Client: The target is DNA ligase (ATP) from an uncultured Sphingosinicella species: MISLNRTGCNRWVVLTRRYALKFPRPTSWRDFLVGLRNNLNEARDGNLSGRCPVIAKAPLGFAIVMPRARILTEIEFAGFDYHGFCREHKVQAEPKPDSFGVVAGRVVAVDYGW

The starting antibody Fv, numbered sequentially along each chain, is: VH: QVQLQESGPGLVKPSETLSLTCTVSGGSINNIFIDWGWIRQPPGKGLEWIGSIDSSGGADYNPSLKSRVTISVDTSKNQFSLKMNSMTAADTAVYYCARDLPGFDPEVPGGITEDEDYWGQGTLVTVSS VL: QSALTQPPSVSGAPGQRVAISCTGSSADIGLRLAVHWYQQLPRTAPKLLIYGNSNLMSGVPDRFSGSQSGTSASLVITGLQPEDEADYFCQSYIILEDLTVFGTGTKVTVL

Consultant: All structures and binding outcomes here are computed, not measured.

Client: What does light I95T + D98S do?

Consultant: Light I95 rests against target Y19, L21 and V65, while D98 hydrogen-bonds to target T16 and the R17 and R18 backbone. Predicted binding is much weaker. No reliable pose emerges; reduced hydrophobic contact or the lost carboxylate could be responsible.

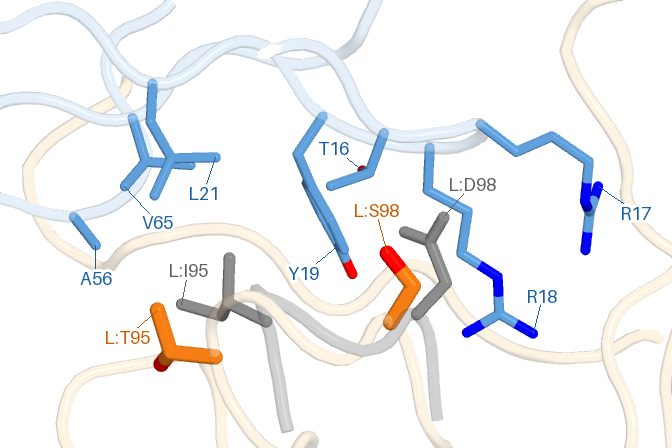
Light I95T + D98S overlaid on the earlier pose near target T16, R17 and Y19, with old side chains gray, new ones orange and target residues blue. Here and below, any dashes link polar atoms that lie close in one sampled model; the text goes by what most predictions agree on, which may be fewer bonds.

Client: How about heavy D54E with light L96Y + D98Q?

Consultant: Heavy D54 forms a salt bridge with target R17, light L96 touches target L21, and light D98 grips target T16 to R18. The variant is far inferior by the score. Its placement is uncertain, so contacts cannot explain why.

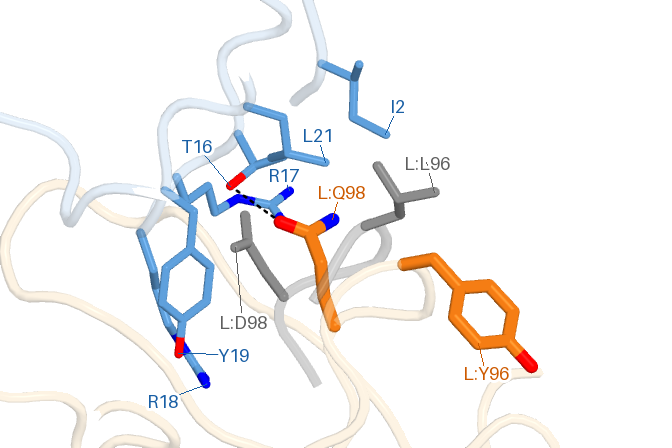
Light L96Y + D98Q near target T16, R17 and L21.

Client: And heavy F104Y with light D98E?

Consultant: Heavy F104 lies against target I55 and P67; light D98 holds target T16 to R18. The pair is predicted to boost binding and becomes the best design so far. Heavy Y104 keeps only P67, and light E98 touches T16 and bonds to the R17 backbone. These sparser contacts don't explain the gain.

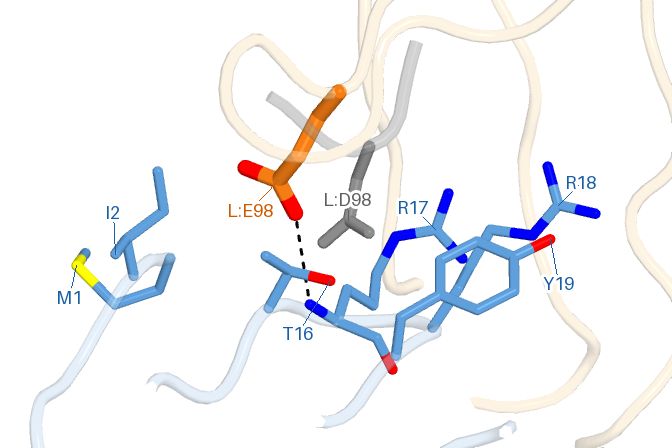
Light D98E near target T16, R17 and R18.

Client: On that new base, what about heavy D60M with light Y93S?

Consultant: Heavy D60 pairs with target R17, and light Y93 leans on target R18 and Y19. Predicted binding drops sharply, with no dependable pose. Removing both a countercharge and an aromatic ring may leave this stretch poorly held.

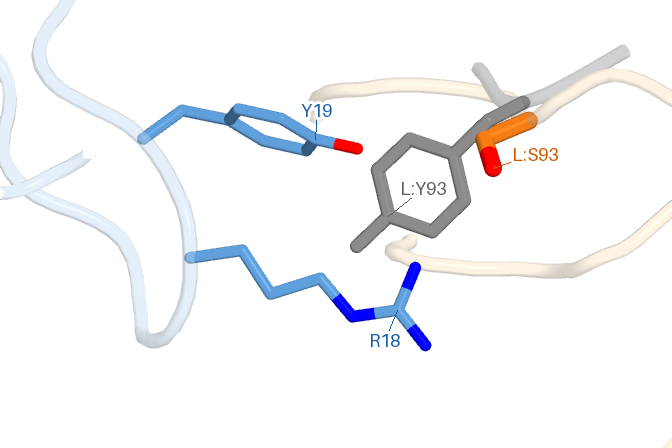
Light Y93S beside target R18 and Y19.

Client: What happens with heavy D35Y + A59D + D60Y?

Consultant: D35 forms salt bridges with target R17 and R18, D60 pairs with R17, and A59 only grazes it. This is predicted to be very harmful. Both tyrosines contact R18 and D59's backbone bonds to R17, but the salt bridges disappear, including heavy D54's. Neutral contacts seem a poor substitute for charge pairing here.

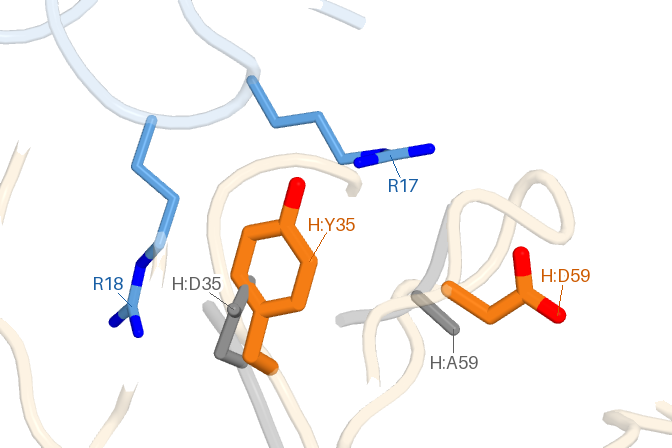
Heavy D35Y + A59D beside target R17 and R18.

Client: Take heavy F33E with light L31F + Y93D.

Consultant: Heavy F33 covers target V102 to A104, light L31 meets target A58 and V65, and light Y93 meets target R18 and Y19. Predicted binding is weaker. Heavy E33 bonds to the A104 backbone, light F31 touches target L21, A63 and V65, and light D93 gains an R18 salt bridge and a Y19 hydrogen bond. Those bonds perhaps fail to repay the lost aromatic packing.

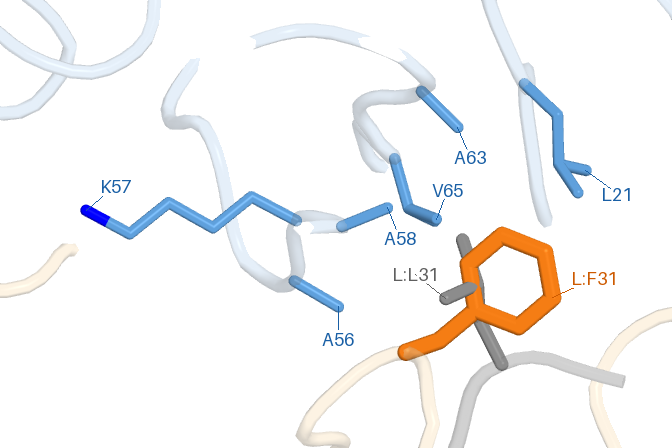
Light L31F near target L21, A63 and V65.

Client: What of heavy P106K + G111T with light E98W?

Consultant: Heavy P106 touches target V108, heavy G111 brushes target P53, and light E98 contacts target T16 and the R17 backbone. The mutations are predicted to diminish binding greatly. No trustworthy pose results, though adding positive charge and removing an acid may suit this arginine-rich surface badly.

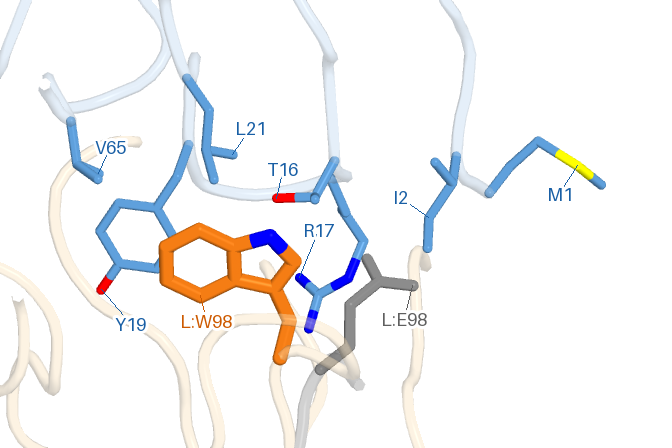
Light E98W overlaid on the earlier pose near target T16 and R17.

Client: Suppose we use heavy Y104K + P106I with light I95R.

Consultant: Heavy Y104 and P106 sit against target P67 and V108 respectively, and light I95 against target Y19, L21 and V65. Predicted binding is far weaker, and the pose is unresolved. Placing charges against largely nonpolar surfaces is a plausible cause.

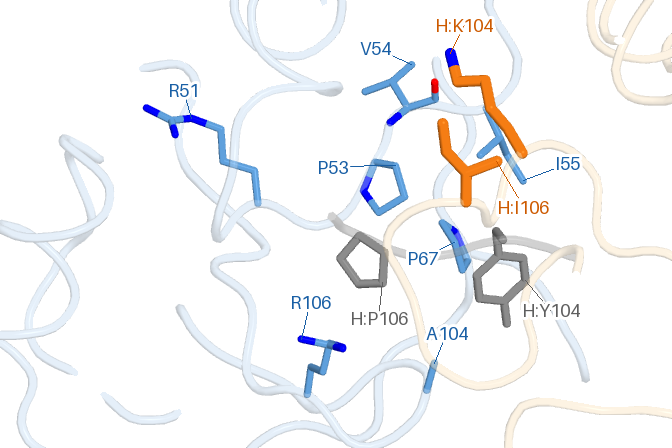
Heavy Y104K + P106I overlaid on the earlier pose near target I55 and P67.

Client: How does heavy P106V + G110N with light L96I fare?

Consultant: Heavy P106 meets target V108, heavy G110 skims target N47, V54 and I55, and light L96 meets target L21. By the score, it is greatly inferior. Without a credible pose, I can only suggest that replacing proline and glycine reshapes heavy CDR3.

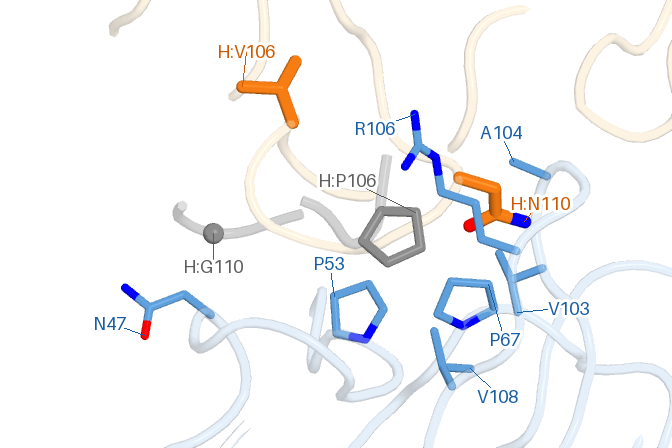
Heavy P106V + G110N overlaid on the earlier pose near target N47, P53 and V108.

Client: And heavy F33M + G58D + G110M?

Consultant: F33 covers target V102 to A104, G58 grazes target R17, and G110 skims target N47, V54 and I55. The set is predicted to be strongly harmful. The model cannot place it reliably; the glycine sites may lack room for side chains.

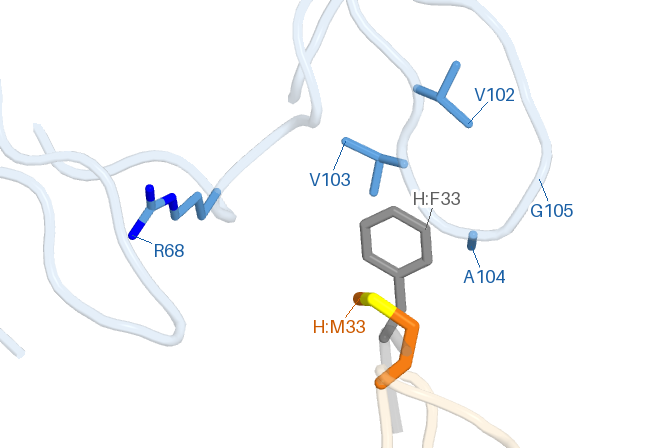
Heavy F33M near target V102, V103 and A104.

Client: What if the mutations are heavy F33M + D54V?

Consultant: F33 again starts on target V102 to A104, and D54 pairs with target R17. Predicted binding falls steeply, with no convincing pose. Valine cannot form that salt bridge, but F33M appears in both of these losing variants and may contribute.

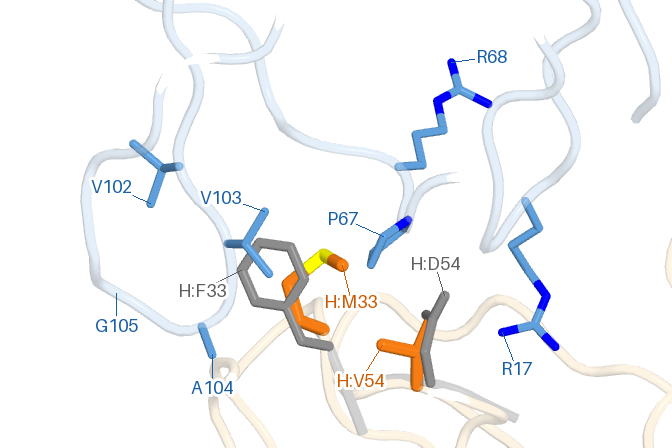
Heavy F33M + D54V near target R17 and V102 to A104.

Client: Consider heavy I32D + P106W with light I95V.

Consultant: Heavy I32 has no steady partner in this design, heavy P106 touches target V108, and light I95 touches target Y19, L21 and V65. Predicted binding is stronger, making this the best design so far. Heavy W106 spreads across target P53, V103 and V108, light V95 keeps isoleucine's partners, and heavy D32 has no stable contact. Light E98 also reaches target I2. Tryptophan's broad surface may help, though no variant isolates it.

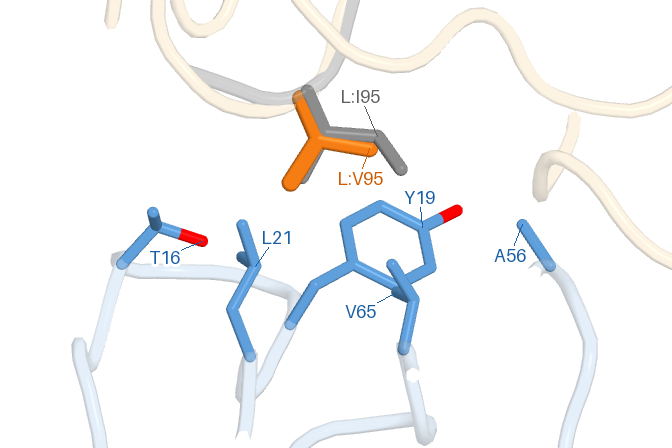
Light I95V against target Y19, L21 and V65.

Client: From there, what does heavy F33Y with light Y93F + V95M give?

Consultant: Heavy F33 now spans target V102 to G105. Light Y93 meets target R18 and Y19, and light V95 meets target Y19, L21 and V65. The combination is predicted to diminish binding. Light M95 keeps its partners, but heavy Y33 retains only A104 and light F93 makes just glancing contact. Looser packing probably outweighs light E98's added bond to the R18 backbone.

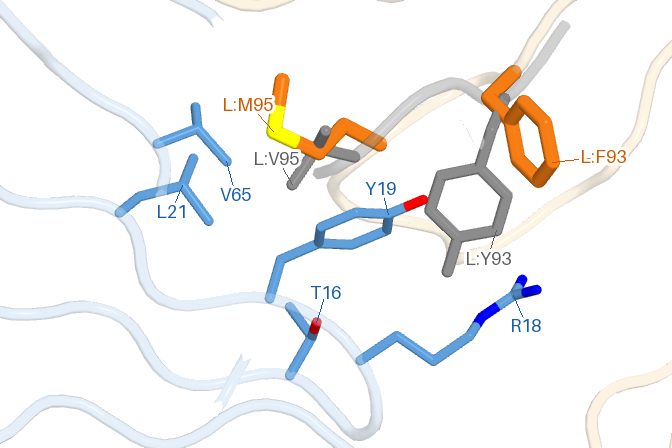
Light Y93F + V95M near target R18, Y19 and V65.

Client: How about heavy G103I with light E98L?

Consultant: Heavy G103's backbone bonds to target Y19; light E98 touches target I2 and T16 and bonds to the target R17 backbone. This variant is inferior by the score. Heavy I103 lies against target Y19 and I55, and light L98 keeps I2 and T16, but both hydrogen bonds vanish. Nonpolar contact apparently does not replace them.

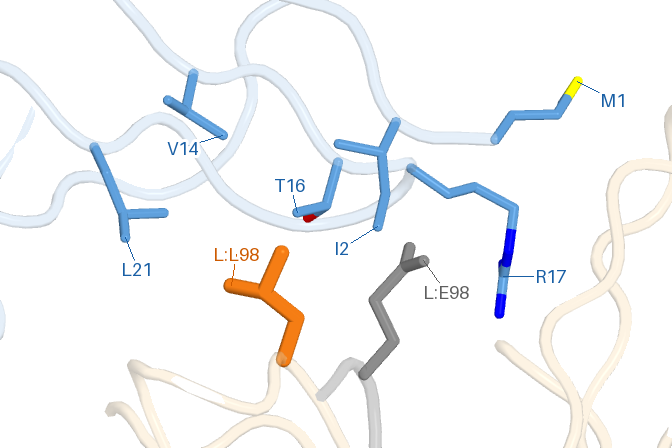
Light E98L near target I2, T16 and R17.

Client: And heavy F33E + P102L with light L31F?

Consultant: Heavy F33 spans target V102 to G105, heavy P102 brushes target R18 and Y19, and light L31 touches target L21 and V65. Together they are predicted to be helpful, and are kept. Heavy E33 bonds to the A104 and G105 backbone, heavy L102 rests on R18, and light F31 extends to target K57, A58 and A63. The heavy D32 and I34 backbones gain bonds to R18, while heavy D100 and L101 lose theirs. F33E and L31F lost earlier alongside light Y93D, so keeping Y93 may matter, but P102L and the changed background could too.

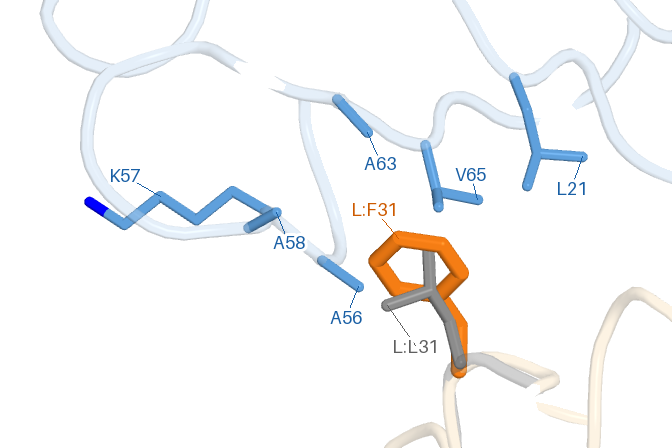
Light L31F near target L21, K57, A58, A63 and V65.

Client: Which design is best overall?

Consultant: That last one, whose predicted binding is far stronger than the start's. It carries heavy I32D + F33E + P102L + F104Y + P106W and light L31F + I95V + D98E: VH: QVQLQESGPGLVKPSETLSLTCTVSGGSINNDEIDWGWIRQPPGKGLEWIGSIDSSGGADYNPSLKSRVTISVDTSKNQFSLKMNSMTAADTAVYYCARDLLGYDWEVPGGITEDEDYWGQGTLVTVSS VL: QSALTQPPSVSGAPGQRVAISCTGSSADIGFRLAVHWYQQLPRTAPKLLIYGNSNLMSGVPDRFSGSQSGTSASLVITGLQPEDEADYFCQSYIVLEELTVFGTGTKVTVL

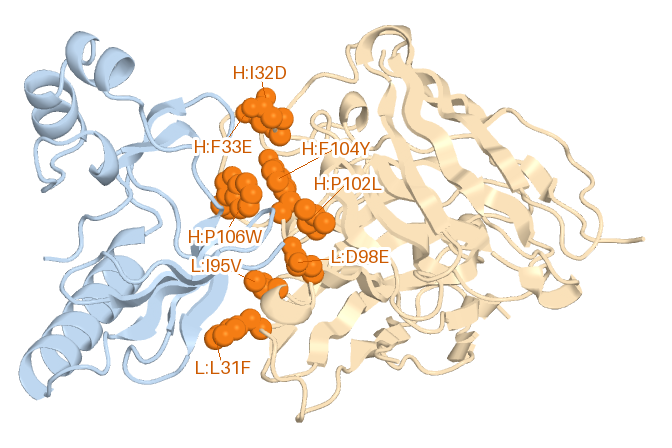
The final complex, with the target pale blue, the binder pale orange and side chains differing from the start as orange spheres.

Client: What does this target want from a binder?

Consultant: The predictions favor aspartates at heavy 35, 54 and 60 around target R17, with D35 also reaching R18. They favor glutamates at light 98 and heavy 33 for bonding to the target backbone, and glycine at heavy 103 beside target Y19.

Hydrophobic and aromatic residues carry the rest: light F31, V95 and L96 around target L21 and V65, light L33 and Y93 on target Y19, heavy L102 on target R18, and heavy W106, which finally settles on target I55 and P67.

They disfavor removing the acids around R17, adding positive charges at nonpolar contacts, and replacing light Y93 or the loop glycines. Since every variant combines mutations, each single-position preference remains an inference.